# A minibinder interface on a bacterial MazF family protein

A phenylalanine near the C-terminus of the target, a bacterial MazF family transcriptional regulator, presented its ring to two separate helices of the starting design, an 88-residue minibinder. All structures and outcomes described here came from a computer model of the interface, and none was measured.

Target sequence: MTAPPASLETMCLDGVCNPRGENSMKQGDIVITRLDPAKGRELGKQRPVVVLTDTDFLEARPNLLLVCPLMSTFDPKYTEFLVPIPARAGLDRDSYAAIIQCRTLSRQRILAKGRVFARCTPLELATLLNHLLMLTNAEEMLSLFRSAG

Starting binder sequence: GKAEEYMKLIEKFYDKLEKNDPDELSDEEREKMAREFLELMGSKNSKKLLKMIDNEEYDEESEFSKRIAIRVAFVKIPLMAVFMFKNS

That residue, target Phe145, lay against binder Met7 in the first helix and Phe83 and Met84 in the fourth. The fourth helix also crossed target Leu66 and Met141, while the first helix and the following loop covered target Leu64 and Arg109. Each design was compared with the parent sequence, meaning the best one found up to that point. Mutations always refer to binder residues.

## The fourth helix and the surface around target Leu64

In simulations of the complex, the Leu79→Ala variant was predicted to bind less favorably than the parent sequence. Leu79, in the fourth helix, had rested against target Leu66 and Met141, and with alanine the model could not place the binder reliably. A lone methyl group was probably too short to reach this surface.

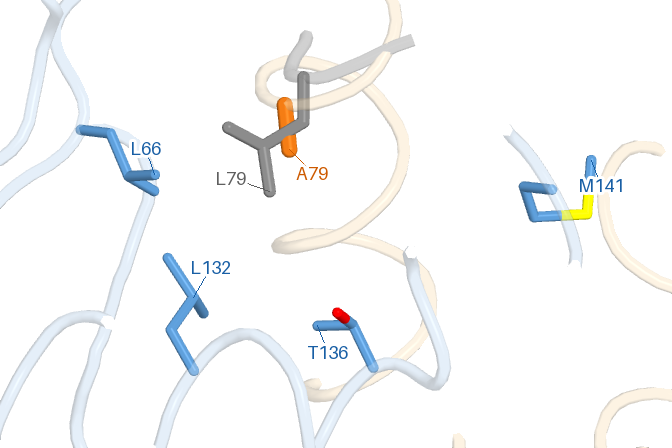
Leu79→Ala beside target Leu66, Leu132, Thr136 and Met141, with the old side chain in gray, the new one in orange and target residues in blue. In every panel, a dashed line is a polar contact in that particular model; only those that persist from model to model count as bonds in the text.

The predicted grip of the Phe64→Trp variant neither tightened nor loosened. Phe64, earlier in the same helix, touched target Tyr78, and the larger indole added target Arg41 and Glu42. Binder Arg71 gained a salt bridge to Glu42 but lost its hydrogen bond to target Gln101, and binder Asn45 and Phe85 also lost contacts. These changes may have cancelled out, and phenylalanine was retained.

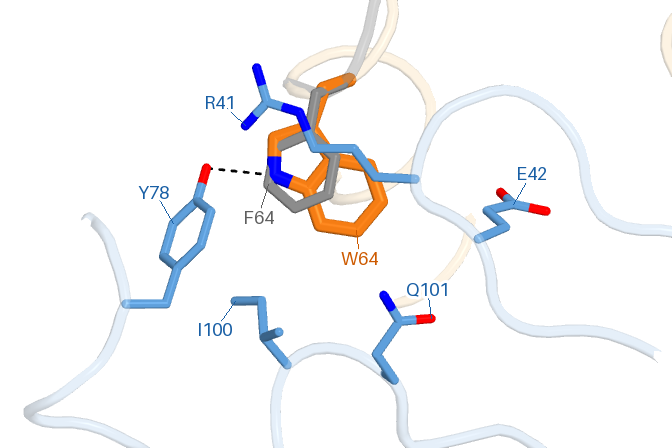
Phe64→Trp with target Arg41, Glu42, Tyr78, Ile100 and Gln101.

As a result of Leu17→Tyr, computed affinity decreased. Leu17, in the first helix, had made a nonpolar contact with target Leu64, whereas the variant had no dependable pose. A rigid ring with a polar tip may have fitted poorly where two aliphatic side chains had met.

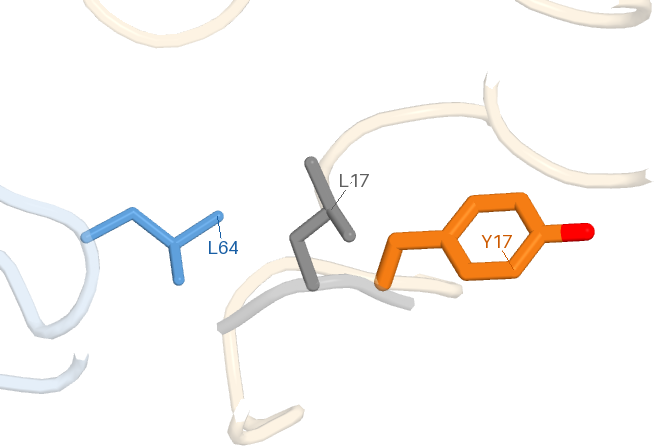
Leu17→Tyr next to target Leu64.

With Val75→Thr, predicted binding weakened sharply. Val75, in the fourth helix, had nestled against target Leu66, Cys102 and Arg103, and the variant's position on the target was uncertain. Threonine has nearly the shape of valine but exchanges a methyl for a hydroxyl, so the likely cost was a polar group buried without a partner.

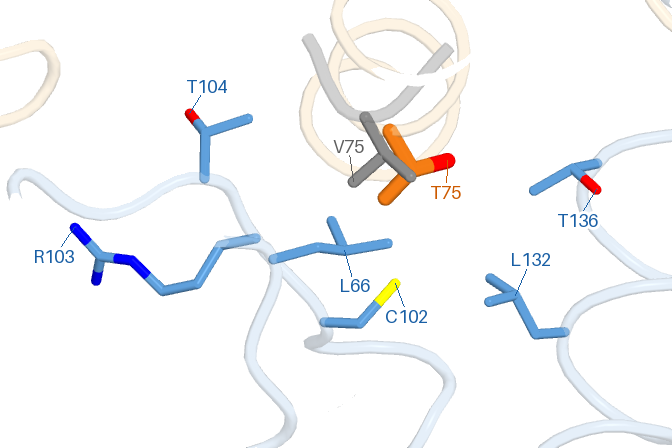
Val75→Thr among target Leu66, Cys102, Arg103 and Thr104.

When Tyr14→Met was made, modelled binding to the target went down. Tyr14, about a helical turn from Leu17, had also leaned on target Leu64, and no trustworthy arrangement emerged with methionine. The flexible chain, although hydrophobic, was perhaps a poor substitute for a broad, flat ring.

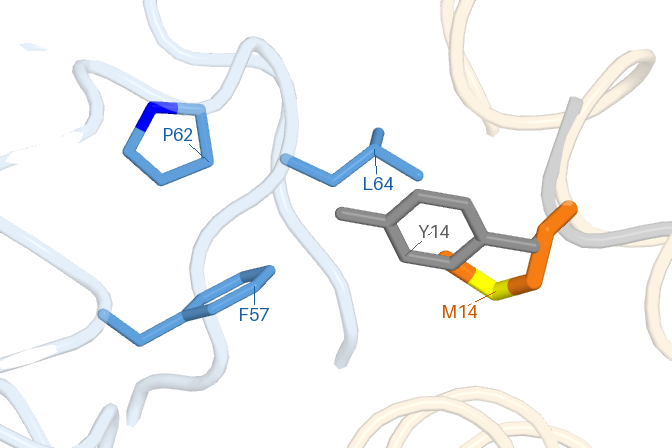
Tyr14→Met near target Phe57, Pro62 and Leu64.

Against the target, the Asp23→Gly variant was predicted to perform worse than the parent sequence. Asp23, in the loop after the first helix, had formed a salt bridge with target Arg109, and the variant could not be docked with confidence. Glycine removes the charge and loosens the backbone, and either effect could have contributed.

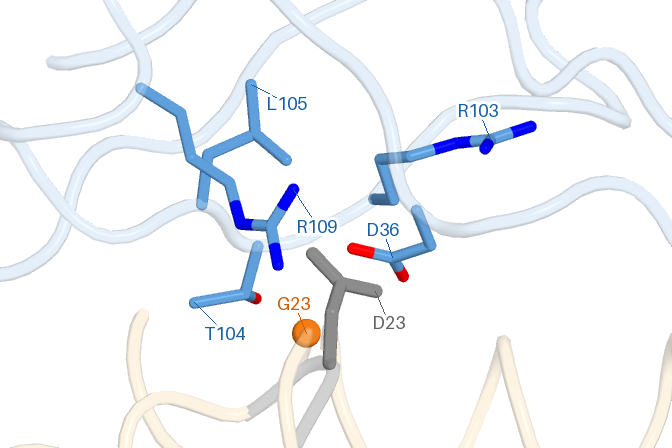
Asp23→Gly with target Asp36, Arg103, Leu105 and Arg109.

## The target's C-terminal helix and the polar margins

In simulation, the Phe83→Tyr variant was computed to bind far more favorably than the parent sequence. The ring, near the end of the fourth helix, lay against target Leu142 and Phe145 both before and after the mutation. New contacts appeared elsewhere, joining binder Ser43 to target Leu144, binder Phe64 to target Ile100 and binder Val82 to target Asp54. The hydroxyl had no evident partner, so the local contacts did not explain the gain, although the binder may have seated itself a little differently. Tyr83 was carried forward.

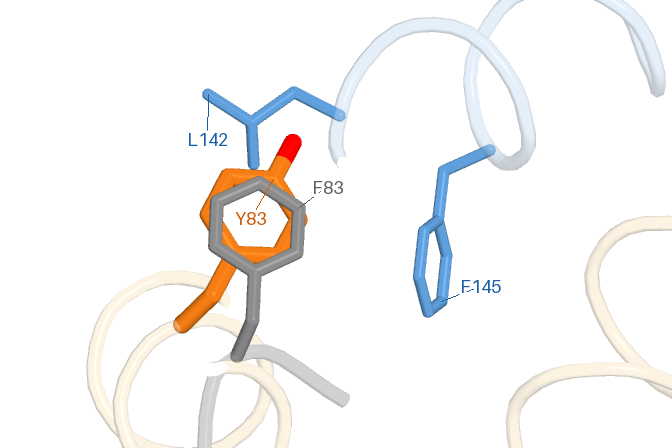
Phe83→Tyr against target Leu142 and Phe145.

The modelled grip of the Asp21→Gln variant loosened greatly. Asp21, in the same loop as Asp23, had touched target Ser106 and paired with target Arg109, while glutamine left the pose unresolved. A longer, neutral amide cannot form that salt bridge, which suggested that a short acid suited this position.

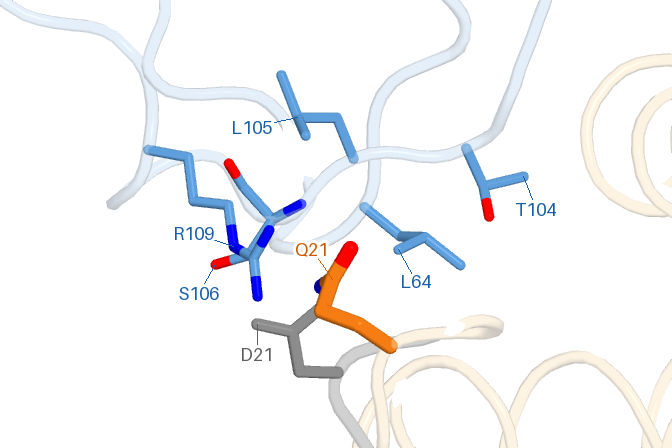
Asp21→Gln near target Leu64, Ser106 and Arg109.

Ser43→Ile lowered the predicted affinity by a wide margin. Ser43, in the loop before the third helix, had formed a hydrogen bond with target Glu140 and touched target Leu144. The isoleucine variant yielded no convincing complex. Its bulky, branched side chain has no hydroxyl and may have crowded the loop against the target.

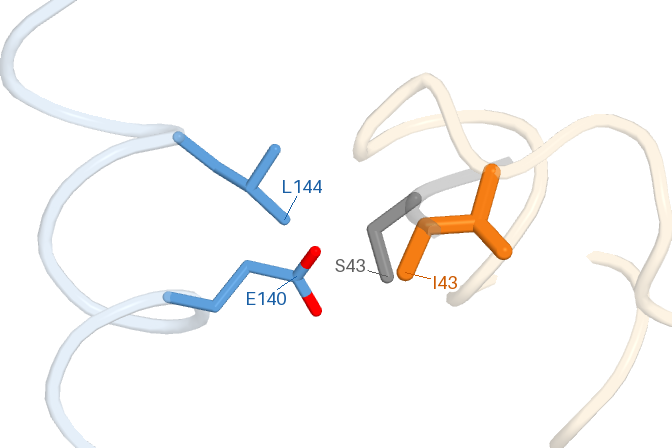
Ser43→Ile beside target Glu140 and Leu144, with the variant laid onto the earlier design's pose.

With Lys86→Glu, computed binding became much weaker. Lys86, at the tip of the fourth helix, had formed salt bridges with target Asp54 and Asp56, whereas glutamate kept no lasting contact. Binder Ser43, Phe64 and Val72 also lost contacts, although Ala3 gained one. Reversing the charge presumably turned attraction to this acidic patch into repulsion.

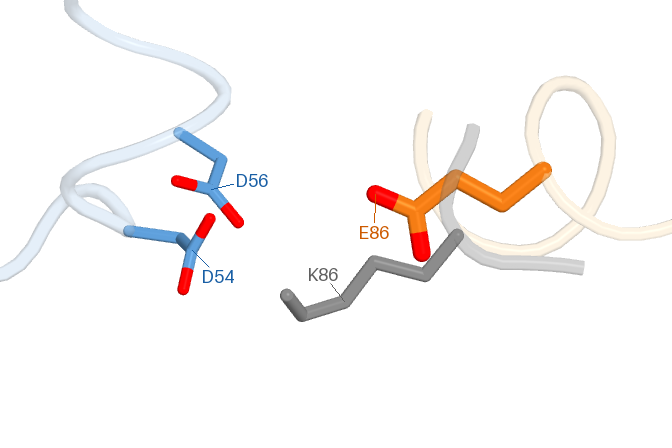
Lys86→Glu with target Asp54 and Asp56.

Introducing Glu18→His sent predicted binding steeply down. Glu18, in the first helix, had formed a hydrogen bond with the backbone of target Asn63. Histidine still touched Asn63 but lacked that bond, and the salt bridge from binder Glu24 to target Arg109 was among the contacts lost elsewhere. The imidazole ring may have been awkward to accommodate and displaced the neighboring loop.

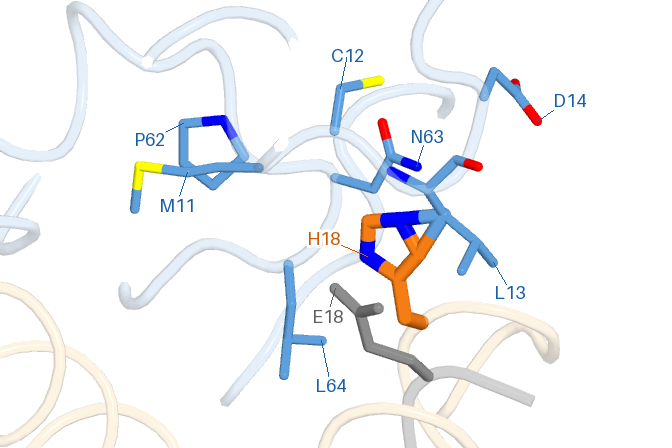
Glu18→His near target Pro62, Asn63, Leu64 and the stretch from Met11 to Asp14.

## The target's strands and the flanking contacts

The Pro78→His variant performed better in the model than the parent sequence. Pro78, within the fourth helix, had touched only target Thr104. Histidine formed a hydrogen bond to Thr104 and extended across target Leu64, Leu65 and Leu66. It probably filled space that proline left open, and it also restored the backbone NH that proline denies a helix. Some contacts shifted elsewhere, including the loss of that between binder Leu17 and target Leu64. His78 joined Tyr83 in the parent sequence.

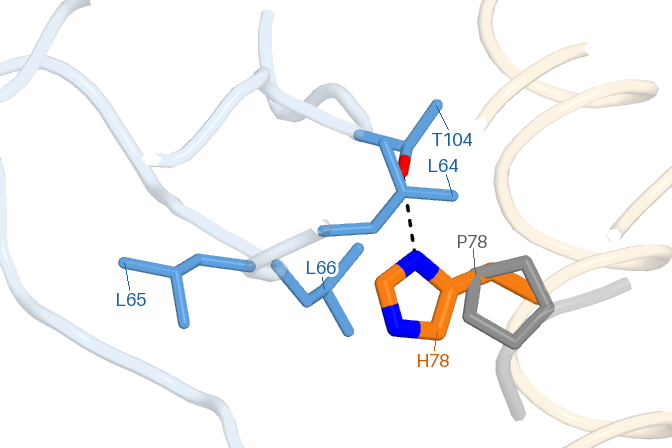
Pro78→His against target Leu64, Leu65, Leu66 and Thr104.

In the simulated complex, the Phe85→Tyr variant was expected to bind about as favorably as the parent sequence. Either ring, late in the fourth helix, rested on target Phe57. The added hydroxyl appeared to be tolerated without contributing, and the mutation was not kept.

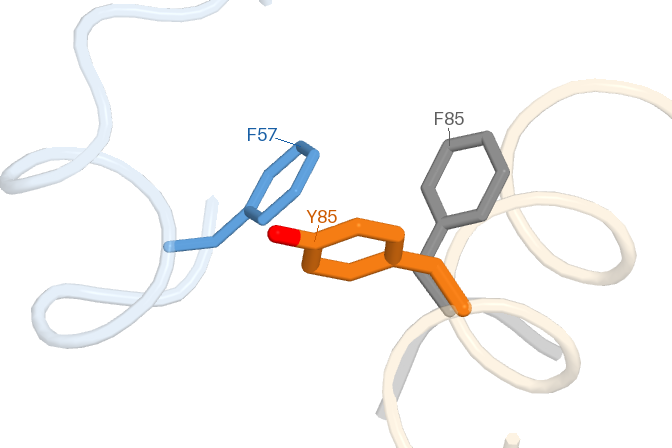
Phe85→Tyr beside target Phe57.

The predicted grip of the Tyr14→Glu + Glu60→Asp + Val72→Ile variant loosened considerably. Glu14 gave up the tyrosine's contact with target Leu64, and binder Glu18 lost its hold on target Asn63 and Leu64. In the fourth helix, Asp60 lost the glutamate's salt bridge to target Arg41, and Ile72 only grazed target Leu135, which valine had contacted. Removal of the Tyr14 ring was a plausible cause, given the methionine result, but this design could not separate the mutations.

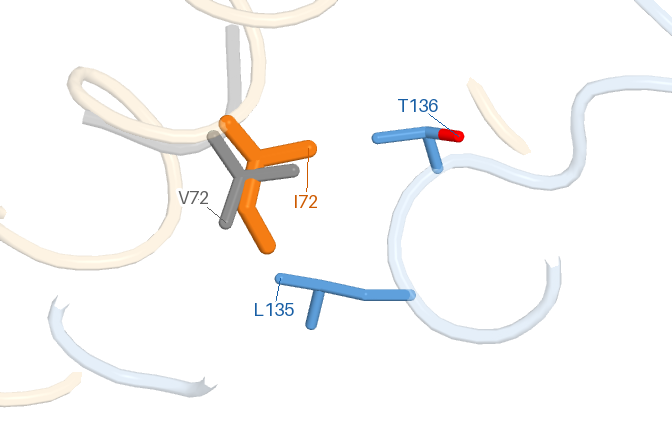
Val72→Ile near target Leu135 and Thr136.

After Glu60→Asp alone, computed affinity held. The shorter acid again failed to reach target Arg41, and the salt bridge from binder Arg71 to target Glu42 also disappeared. These pairings seemed dispensable, which pointed to position 14, position 72 or the combination as the source of the preceding loss. Glu60 remained in the parent sequence.

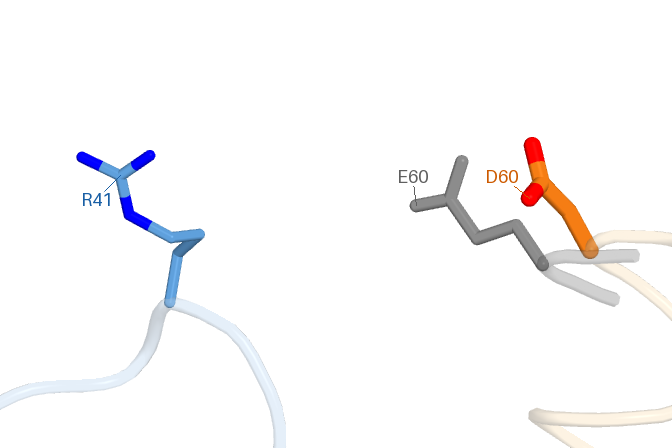
Glu60→Asp with target Arg41.

With Asp21→Glu + Asp27→Pro + Arg67→Asn, modelled binding weakened. Glu21 still touched target Ser106 but, despite its charge, no longer paired with target Arg109. Asp27 in the second helix and Arg67 in the fourth had both engaged target Lys39, the former through a salt bridge, and neither replacement made a steady contact. Proline may also have disturbed the second helix. The result was consistent with a preference for aspartate at position 21, although no single mutation could be blamed.

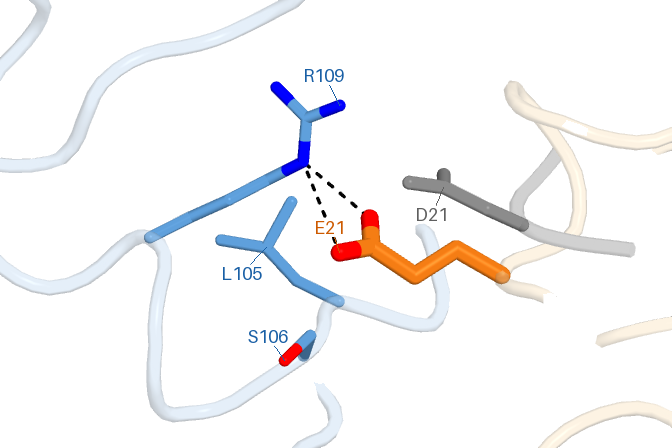
Asp21→Glu near target Leu105, Ser106 and Arg109.

## The first helix and the face opposite target Leu66

When Ala3→Gln was made, predicted binding stayed about where it was. Ala3, at the start of the first helix, had touched target Ala148, whereas glutamine formed a hydrogen bond with the backbone of target Leu144. A distant salt bridge, from binder Glu61 to target Lys77, was lost. This peripheral position appeared to accept either kind of contact, and alanine was kept.

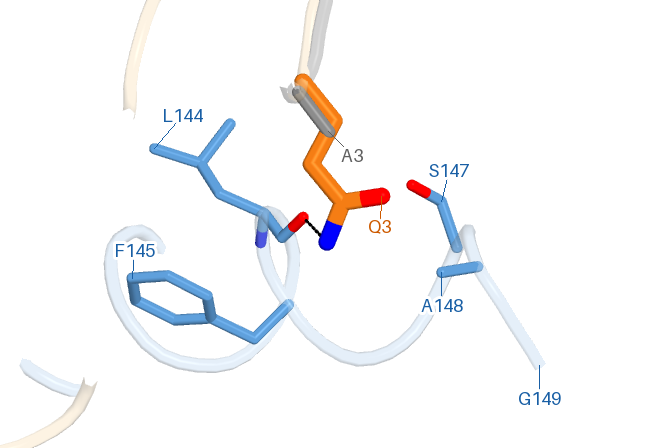
Ala3→Gln beside target Leu144, Phe145 and Ala148.

The Glu18→Ser variant was computed to perform on par with the parent sequence, and was not adopted. In this background Glu18 touched target Asn63 and Leu64. Serine kept the Leu64 contact and formed a hydrogen bond with target Ser7, while binder Leu17 returned to Leu64. The acid was apparently not essential, so the earlier histidine result more likely reflected the ring's shape, although the two were tested in different parent sequences.

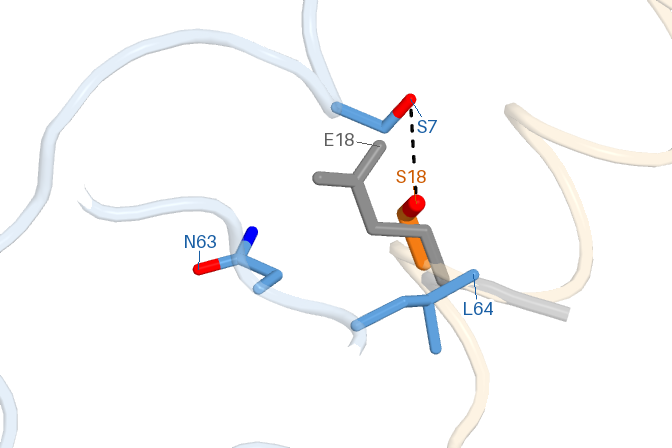
Glu18→Ser with target Ser7, Asn63 and Leu64.

In simulations, the Ile68→Leu + Lys76→Asn + Leu79→Glu variant was predicted to bind more favorably than the parent sequence, and replaced it. All three mutations lay in the fourth helix. Leu68 kept the contact with target Ile100, and Asn76 stayed against target Met141 but lost the lysine's hydrogen bond to the backbone of target Thr136. Glu79 retained target Leu66 while giving up Leu132, Thr136 and Met141. Elsewhere, binder Tyr14 reached target Phe57, Leu17 regained target Leu64 and Glu18 bonded to the backbone of target Asn63, while Ser43 lost its bond to target Glu140.

The contacts did not readily explain the gain, and no mutation could be credited individually. Unlike alanine, glutamate has methylene groups that can reach Leu66, so length may have mattered more than hydrophobicity at position 79.

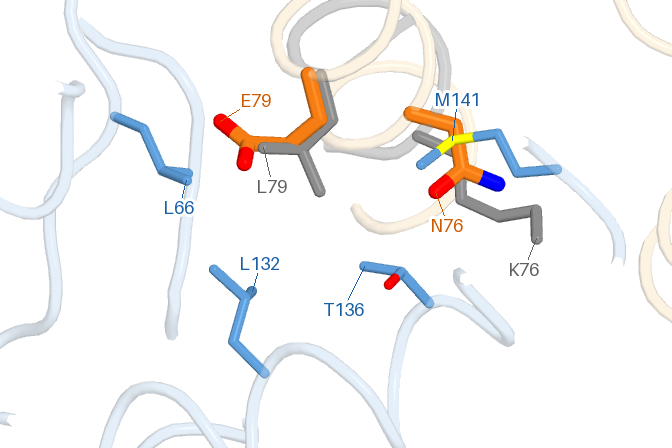
Leu79→Glu and Lys76→Asn near target Leu66, Leu132, Thr136 and Met141.

## The interface as a whole

This last design was the best overall, carrying Ile68→Leu + Lys76→Asn + Pro78→His + Leu79→Glu + Phe83→Tyr. Its predicted binding was far better than that of the starting design, and its interface was modelled with confidence. His78 now formed its hydrogen bond with target Thr53.

Final binder sequence: GKAEEYMKLIEKFYDKLEKNDPDELSDEEREKMAREFLELMGSKNSKKLLKMIDNEEYDEESEFSKRLAIRVAFVNIHEMAVYMFKNS

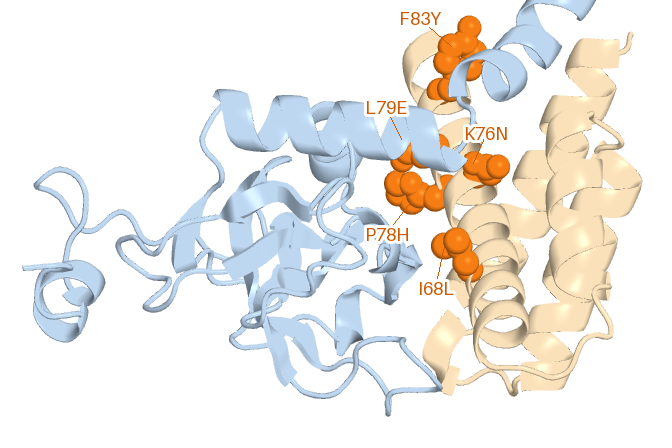
The whole final complex, with the target in pale blue, the binder in pale orange and side chains that differ from the start as orange spheres.

The predictions favored a binder whose fourth helix closely covered the target's strands and C-terminal helix. That meant nonpolar valine at position 75 against target Leu66 and Cys102, histidine at 78 across Leu64 to Leu66, a side chain longer than alanine at 79, and tyrosine at 83 against Leu142 and Phe145. Around this core, they favored Tyr14 and Leu17 over target Leu64, aspartates at 21 and 23 facing target Arg109, a small polar residue at 43, and lysine at 86 facing target Asp54 and Asp56.

Binder positions 3, 60, 64 and 85 tolerated the substitutions tried, and position 18 accepted serine. The changes to avoid, according to the model, were a hydroxyl at 75, truncation at 79, loss of the ring at 14, rings at 17 or 18, branched bulk at 43, and removal or reversal of the charges at 21, 23 and 86.